Client: The target is the KH-like domain of the GTPase Der from Corynebacterium glutamicum: RRISTGQLNTWLREAIAANPPPMRGGRLPRVLFATQASTQPPVIVLFTTGFLEAGYRRYLERKFRERFGFEGTPVRIAVRVRE

The starting minibinder is: SPELEDLLSQFDTLSLAEDLANFELQHAEEMEAIYNEVKADPSKSSEMDEYMGMDNITLDEFKDMLDMPKSAVEAVRGHVEELKAQ

Co-folded model of the target and the binder:
């Protein structure tokens, strides 16, 4: 099952608004957009300006499963840091 | 880079690494096609908004998201080759 980039980014902005990522090294990482790179397992790539803490990535995994009905599915969040 | 190595670790089977490589190419081609359409006809700017799930993204902002460093593409291909050798 593949979620459209538009649906992912609508969800992403809602999830960030509810619980913004923590600062890292005195800087607030920006999450620019998300897209789905794979389906088996589902891997969601986040394009960011900085590294995301593992706890925050787990938060996004949980919210993704809740929003799109992926309970029991091993969803992965991969971070692509923009240079 | 540690960030690139972390990304690659999420694509830890040959099938996943090949998906990442294909995704990088397809994503870049789709964005470039939309960029070129909107550059030629600015009244189509909503195509960028729809692709990104954003409101009122500018052409310059979209272009910034399009650019991918060549070294990252090469690293993804090297990752595929490493998994093939296993």
């Amino acid at each position: 099952r593949r979620i459209s980039t538009g649906q992912l980014n609508t969800w992403l902005r809602e999830a960030i608004a509810a619980n913004p990522p923590p600062m890292r090294g005195g800087r607030l990482p920006r999450v620019l957009f998300a897209t789905q790179a794979s389906t088996q397992p589902p891997v969601i790539v986040l394009f960011t300006t900085g590294f995301l803490e593992a706890g925050y990535r787990r938060y996004l995994e949980r919210k993704f499963r809740e929003r799109f009905g992926f309970e029991g599915t091993p969803v992965r969040i991969a971070v692509r840091v923009r240079e | 880079s540690p960030e690139l190595e972390d990304l690659l670790s999420q694509f830890d089977t040959l099938s996943l690494a090949e998906d990442l490589a294909n995704f990088e190419l397809q994503h870049a081609e789709e964005m470039e096609a939309i960029y070129n359409e909107v550059k030629a006809d600015p009244s189509k700017s909503s195509e960028m908004d729809e692709y990104m799930g954003m409101d009122n993204i500018t052409l310059d902002e979209f272009k910034d998201m399009l650019d991918m460093p060549k070294s990252a593409v090469e690293a993804v291909r090297g990752h595929v080759e490493e998994l093939k050798a296993q």

Consultant: Every structure and binding outcome here is computed, with nothing measured.

Client: What does L to Y at position 16 of the binder do?

Consultant: It is predicted to weaken binding greatly relative to the start, our first reference. L16, in helix 2, rests against target P41. The mutant has no reliable pose, so a poor fit for the larger ring is only an inference.

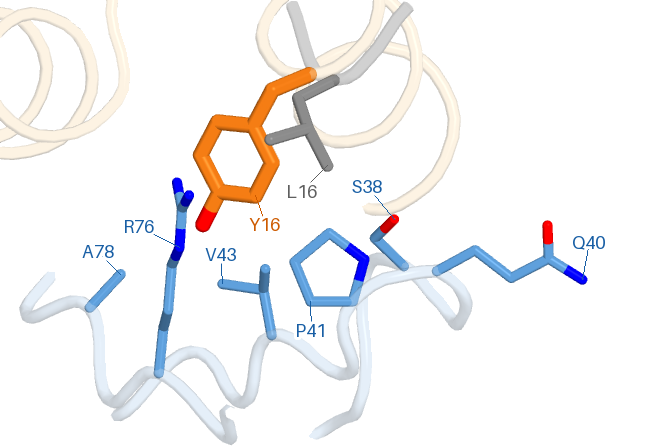
L to Y at position 16, overlaid on the reference pose near target P41 and V43, with the old side chain gray, the new orange and target residues blue. Each close-up shows one of several predicted models, with close polar atoms joined by dashes; the text goes by what most predictions agree on, which may be fewer bonds.

Client: And D to E at position 12?

Consultant: A large predicted loss. D12, in a binder loop, forms a salt bridge with target R76. Glutamate keeps the charge and adds length, but the mutant cannot be placed confidently, leaving the cause unclear.

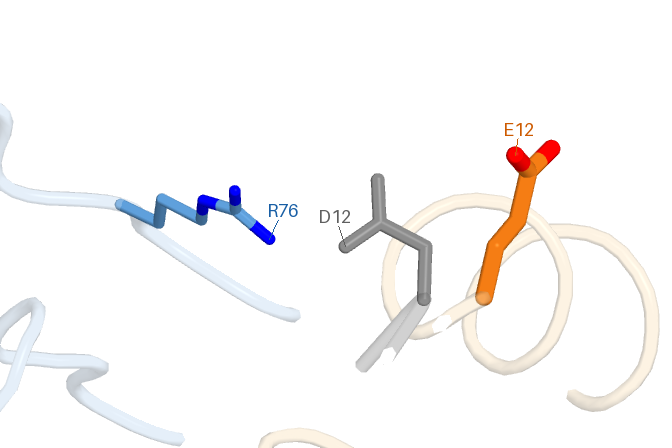
D to E at position 12, overlaid on the reference pose beside target R76.

Client: What about F to Q at position 23?

Consultant: This mutant is less likely to bind, by the model. F23, in helix 2, covers target T35, A37 and F47. Glutamine may replace that packing poorly, though there is no dependable pose to check.

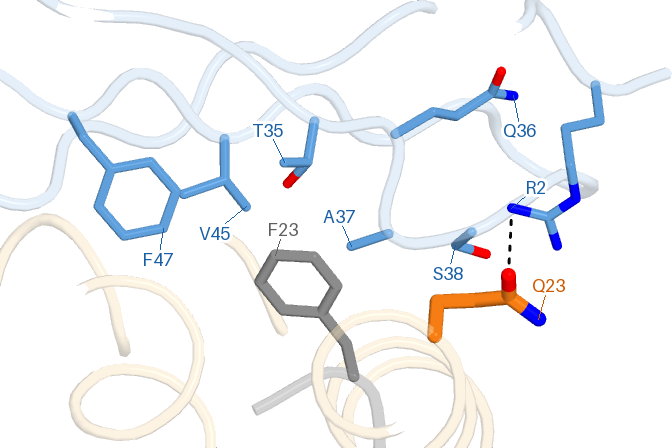
F to Q at position 23, near target T35, A37 and F47.

Client: M to W at position 54?

Consultant: It scores level with the reference, which stays. The binder's loop methionine only grazes target R13 and L32. Tryptophan settles against both, yet the added contact brings no predicted benefit.

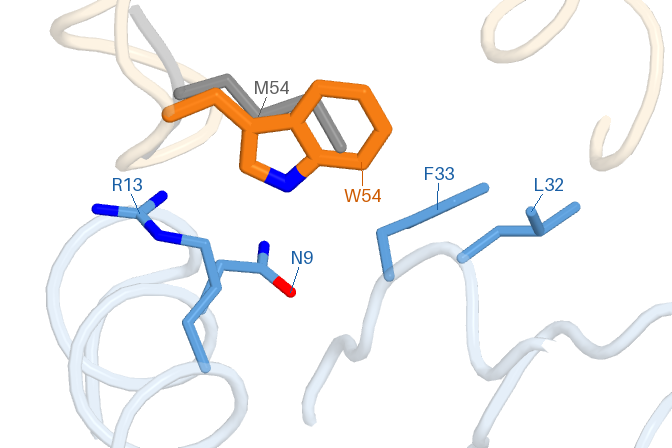
M to W at position 54, beside target R13 and L32.

Client: How does L to F at position 7 fare?

Consultant: It is a large predicted gain, and this mutant becomes the reference. L7, in helix 1, lies on target strand residues A78, V79 and R80. Phenylalanine keeps these and reaches target V45, which binder F11 gives up. The ring probably fills this mostly nonpolar patch better. Binder M52, M54 and M68 also gain packing.

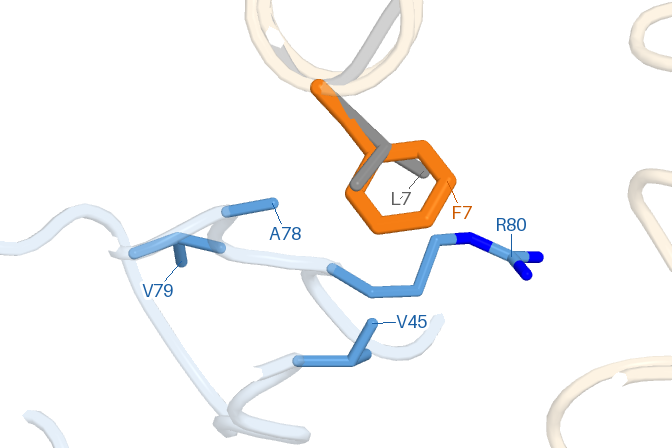
L to F at position 7, against target V45, A78, V79 and R80.

Client: S to E at position 71?

Consultant: The predicted effect is negative. S71, in helix 4, hydrogen-bonds to target R80. Glutamate holds no lasting contact despite its complementary charge, suggesting that a short side chain fits better. Binder M52 and M54 also lose contacts with target N9.

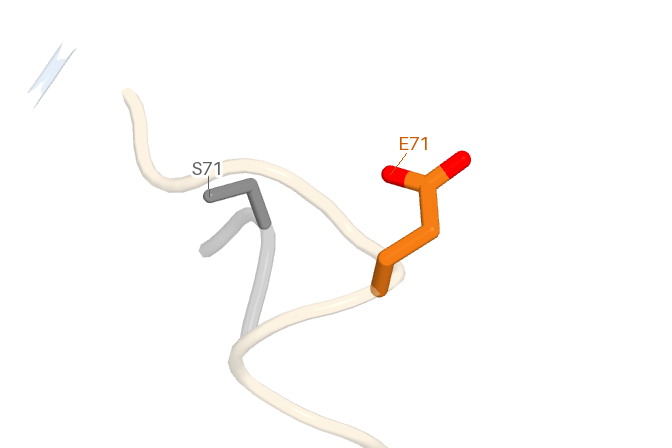
S to E at position 71, with the old binder overlaid on the new pose and no target residue near enough to draw.

Client: What about D to P at position 12 together with F to N at position 23?

Consultant: The pair is predicted to strengthen binding, and both edits enter the reference. Proline gives up the salt bridge to target R76. Where phenylalanine lay on target T35 and A37, asparagine keeps the A37 packing and hydrogen-bonds to target R2 and the A37 backbone. Binder E24 also gains a hydrogen bond to target T35. A short amide plausibly suits this strand, but neither edit can be credited alone.

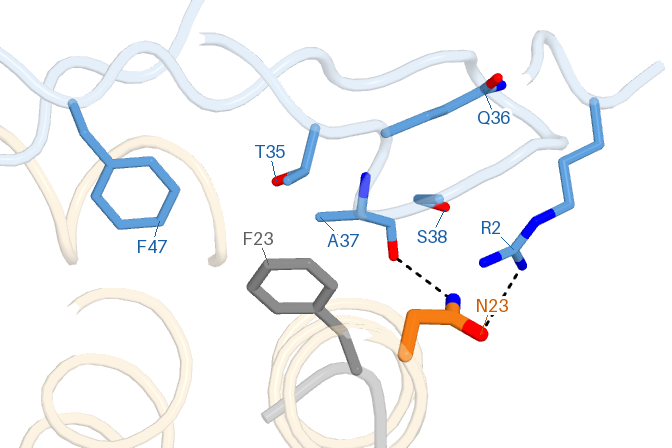
F to N at position 23, near target R2, T35 and A37.

Client: Y to L at position 51?

Consultant: Predicted binding is about unchanged, so tyrosine stays. This helix 3 position loses its packing against target T5 but keeps a backbone-to-backbone hydrogen bond with target G6, which needs no particular side chain.

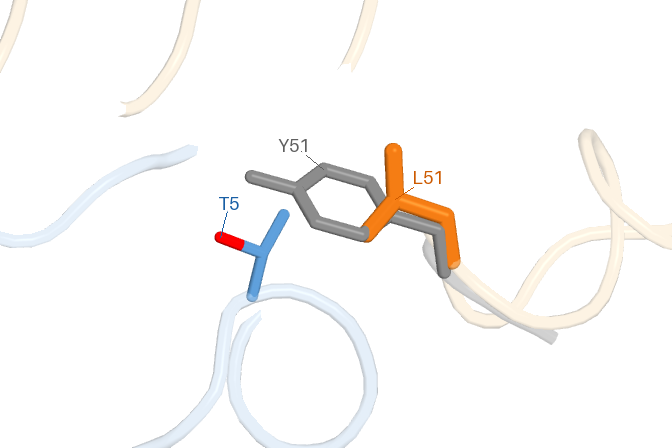
Y to L at position 51, beside target T5.

Client: And A to L at position 75?

Consultant: It scores below the reference. A75, in helix 4, just brushes target R80, while leucine presses against it. Binder D19 loses its hydrogen bond to target S38, and binder F11 and M54 lose packing, so the bulk may shift the interface.

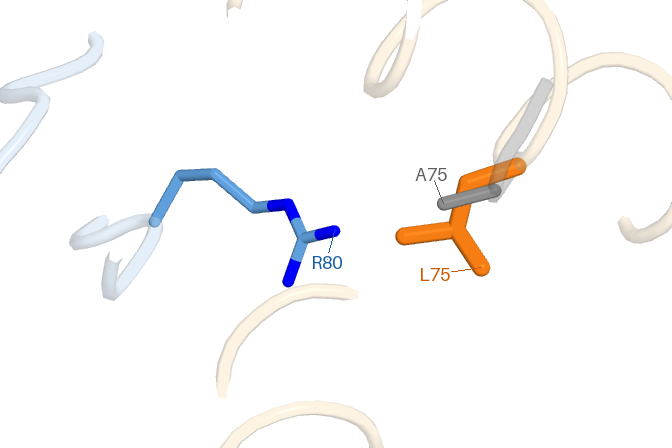
A to L at position 75, beside target R80.

Client: What happens with P to Y at position 12 plus A to W at position 72?

Consultant: The mutant is much less likely to bind, by the model. Tyrosine, like proline, hardly reaches target R76. In helix 4, alanine's faint contact with target F47 and R80 becomes tryptophan packing against R80. Helix 1 loses contacts, including the salt bridge from binder D6 to target R57. Either edit could be responsible.

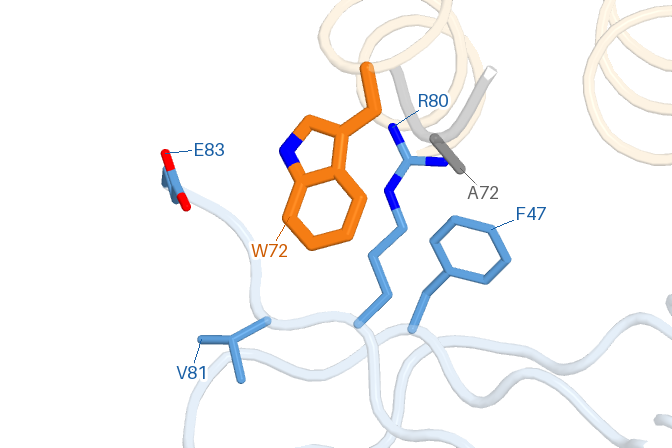
A to W at position 72, near target F47, R80 and V81.

Client: P to R at position 69?

Consultant: The predicted effect is strongly negative. P69, in helix 4, sits against target F33 and F47. Arginine leaves those rings to hydrogen-bond with target T35, while binder D19 and N23 lose bonds to target S38 and A37. The aromatic patch seems to prefer a compact, nonpolar partner.

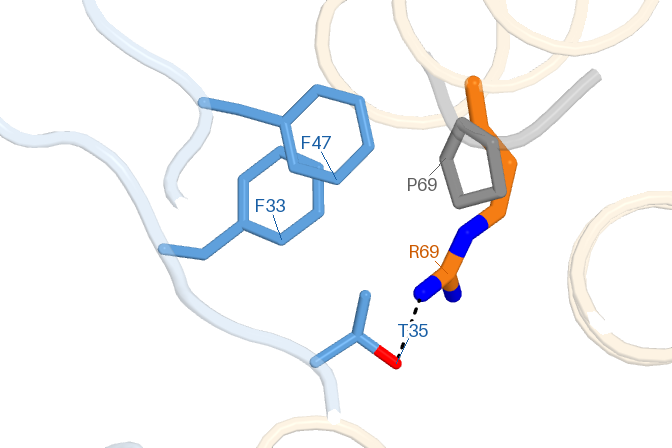
P to R at position 69, near target F33, T35 and F47.

Client: N to R at position 23?

Consultant: That is a predicted loss. Arginine still touches target A37 but loses asparagine's hydrogen bonds and brings a positive charge close to target R2. Repulsion probably contributes.

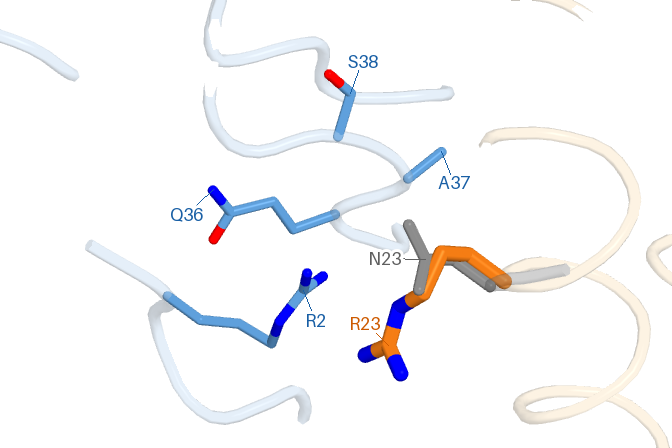
N to R at position 23, near target R2 and A37.

Client: How about M to H at position 52?

Consultant: It scores far below the reference. M52, in helix 3, leans on target F33. Histidine keeps that contact and adds hydrogen bonds to target R13 and the L32 backbone, but binder M54 comes away from target N9 and F33. The new bonds may not repay the lost packing and the cost of burying a polar ring.

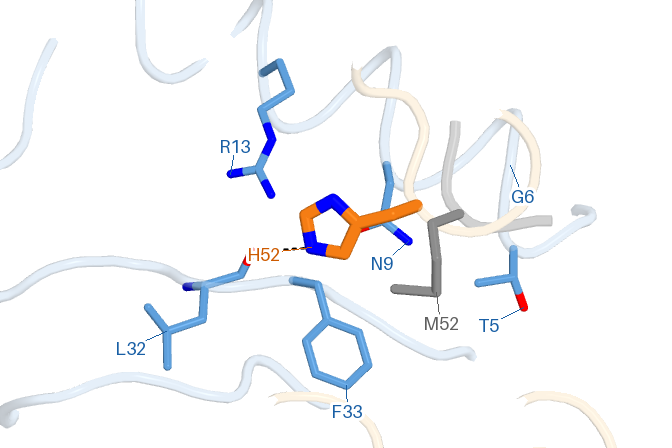
M to H at position 52, near target R13, L32 and F33.

Client: F to E at position 7?

Consultant: This edit is predicted to weaken binding sharply. Glutamate forms a salt bridge with target R57 but abandons the ring's contacts with target V45, A78, V79 and R80. Neighbors in helix 1 lose packing too. With phenylalanine also ahead of leucine, nonpolar coverage appears to be what counts here.

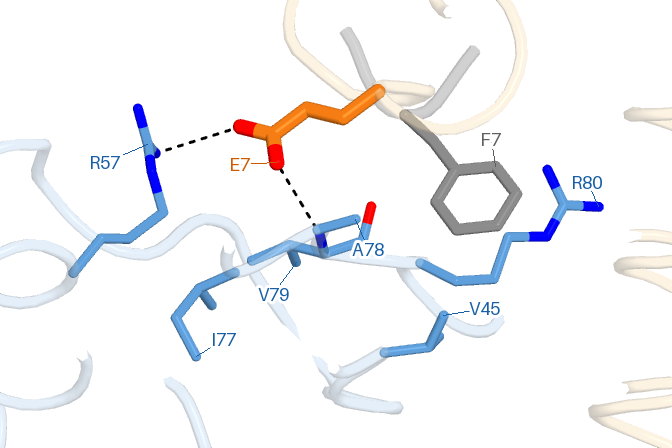
F to E at position 7, near target V45, R57 and A78.

Client: A to L at position 72?

Consultant: The predicted effect is neutral, and alanine stays. Leucine firms up a marginal contact with target F47, while binder D6 loses target F51 and R57, and binder F11 loses target A37. These changes may offset each other.

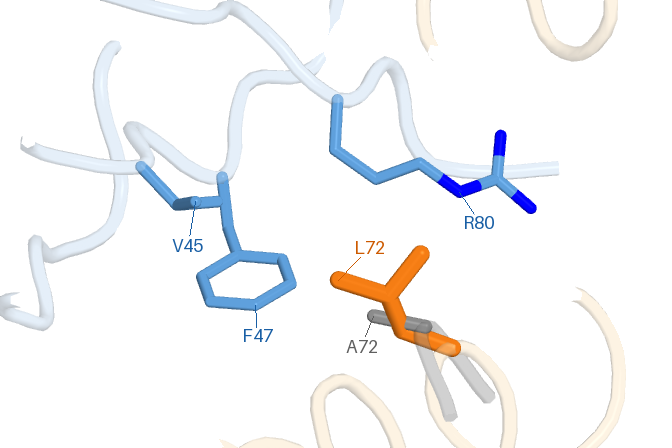
A to L at position 72, near target V45, F47 and R80.

Client: And D to L at position 19?

Consultant: By the model, this mutant is less likely to bind. D19, in helix 2, hydrogen-bonds to target S38. Leucine's side chain cannot, and it only skims target A37 and S38. New packing elsewhere apparently fails to compensate.

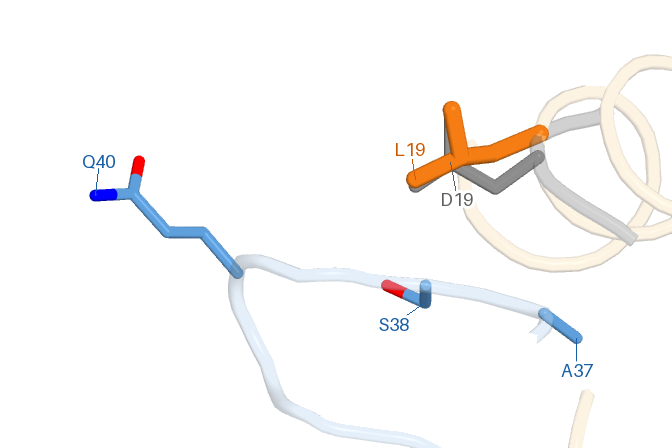
D to L at position 19, beside target A37 and S38.

Client: M to V at position 65?

Consultant: A predicted loss. Both side chains reach target F33 from helix 4, so that contact does not explain it. Farther away, binder E3 loses target V81 and binder D6 loses target F51 and R57, hinting that the shorter, branched valine changes how the binder sits.

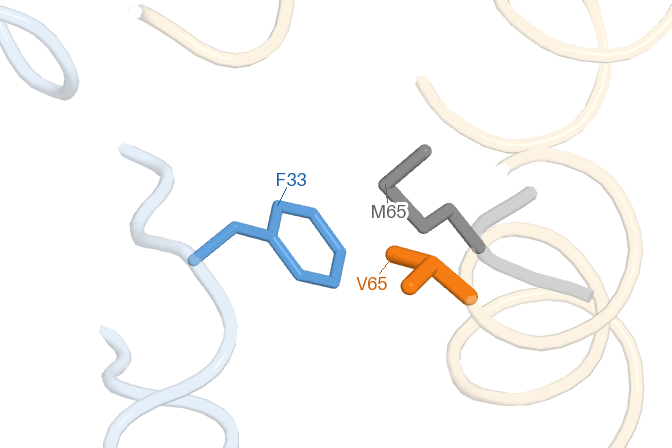
M to V at position 65, beside target F33.

Client: P to V at position 2?

Consultant: It scores about the same as the reference and is not kept. Neither side chain makes a stable contact with the target from this end of helix 1.

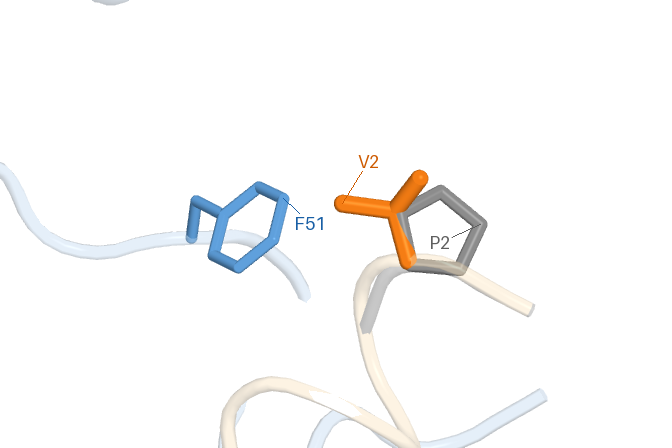
P to V at position 2, with target F51.

Client: What does L to V at position 20 do?

Consultant: The mutant is more likely to bind, by the model, and becomes the reference. L20, in helix 2, has only glancing contact with target A37 and V45, whereas valine nestles against A37. Binder Q10 and E24 gain packing and binder M52 regains its backbone hydrogen bond to target N9, although binder F11 loses target A37 and V43. The smaller side chain may let the helix seat better.

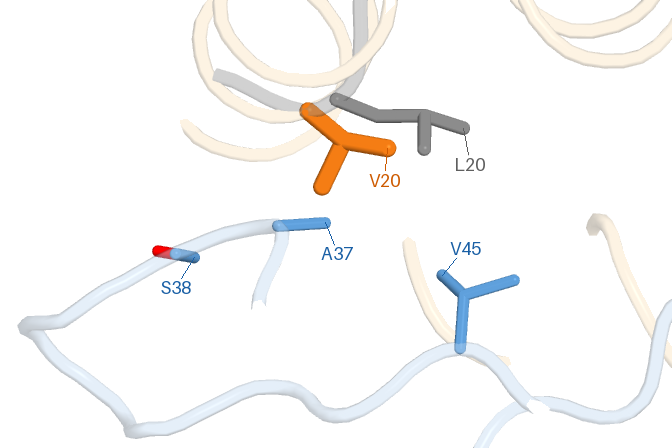
L to V at position 20, near target A37, S38 and V45.

Client: Which design ranks highest overall?

Consultant: That mutant, which scores far above the start and has a confidently predicted interface. It carries L to F at position 7, D to P at position 12, L to V at position 20 and F to N at position 23.

Its sequence is: SPELEDFLSQFPTLSLAEDVANNELQHAEEMEAIYNEVKADPSKSSEMDEYMGMDNITLDEFKDMLDMPKSAVEAVRGHVEELKAQ

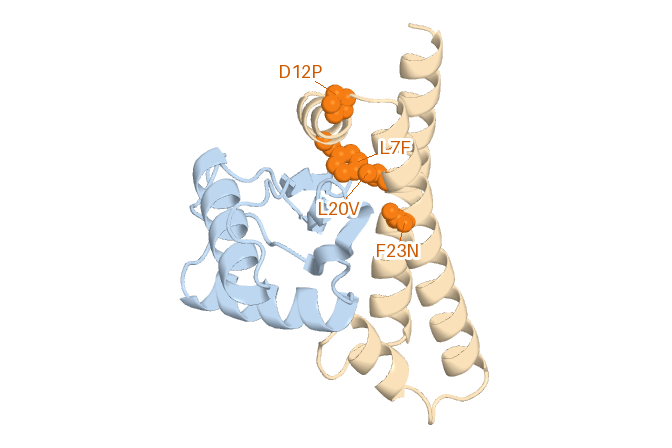
The whole final complex, with the target pale blue, the binder pale orange and side chains that differ from the start as orange spheres.

Client: So what does this target want from a binder?

Consultant: The predictions favor well-fitted nonpolar side chains on the target's strands: an aromatic ring at binder position 7 over target V45 and A78 to R80, a compact valine at 20 against target A37, and proline at 69 on target F33 and F47. Methionines at binder positions 52 and 65, around target F33, and leucine at 16, against target P41, are worth keeping.

They also favor short polar side chains: binder D19 for target S38, binder S71 for target R80, and binder N23 for the target's A37 backbone, although asparagine's gain appears only alongside proline at 12.

The models argue against charge at binder positions 7 and 69, arginine at 23, glutamate at 12 or 71, histidine at 52, and extra bulk at 16 or 75. A new contact in one place often comes with losses in another, so each edit is best judged across the whole predicted interface.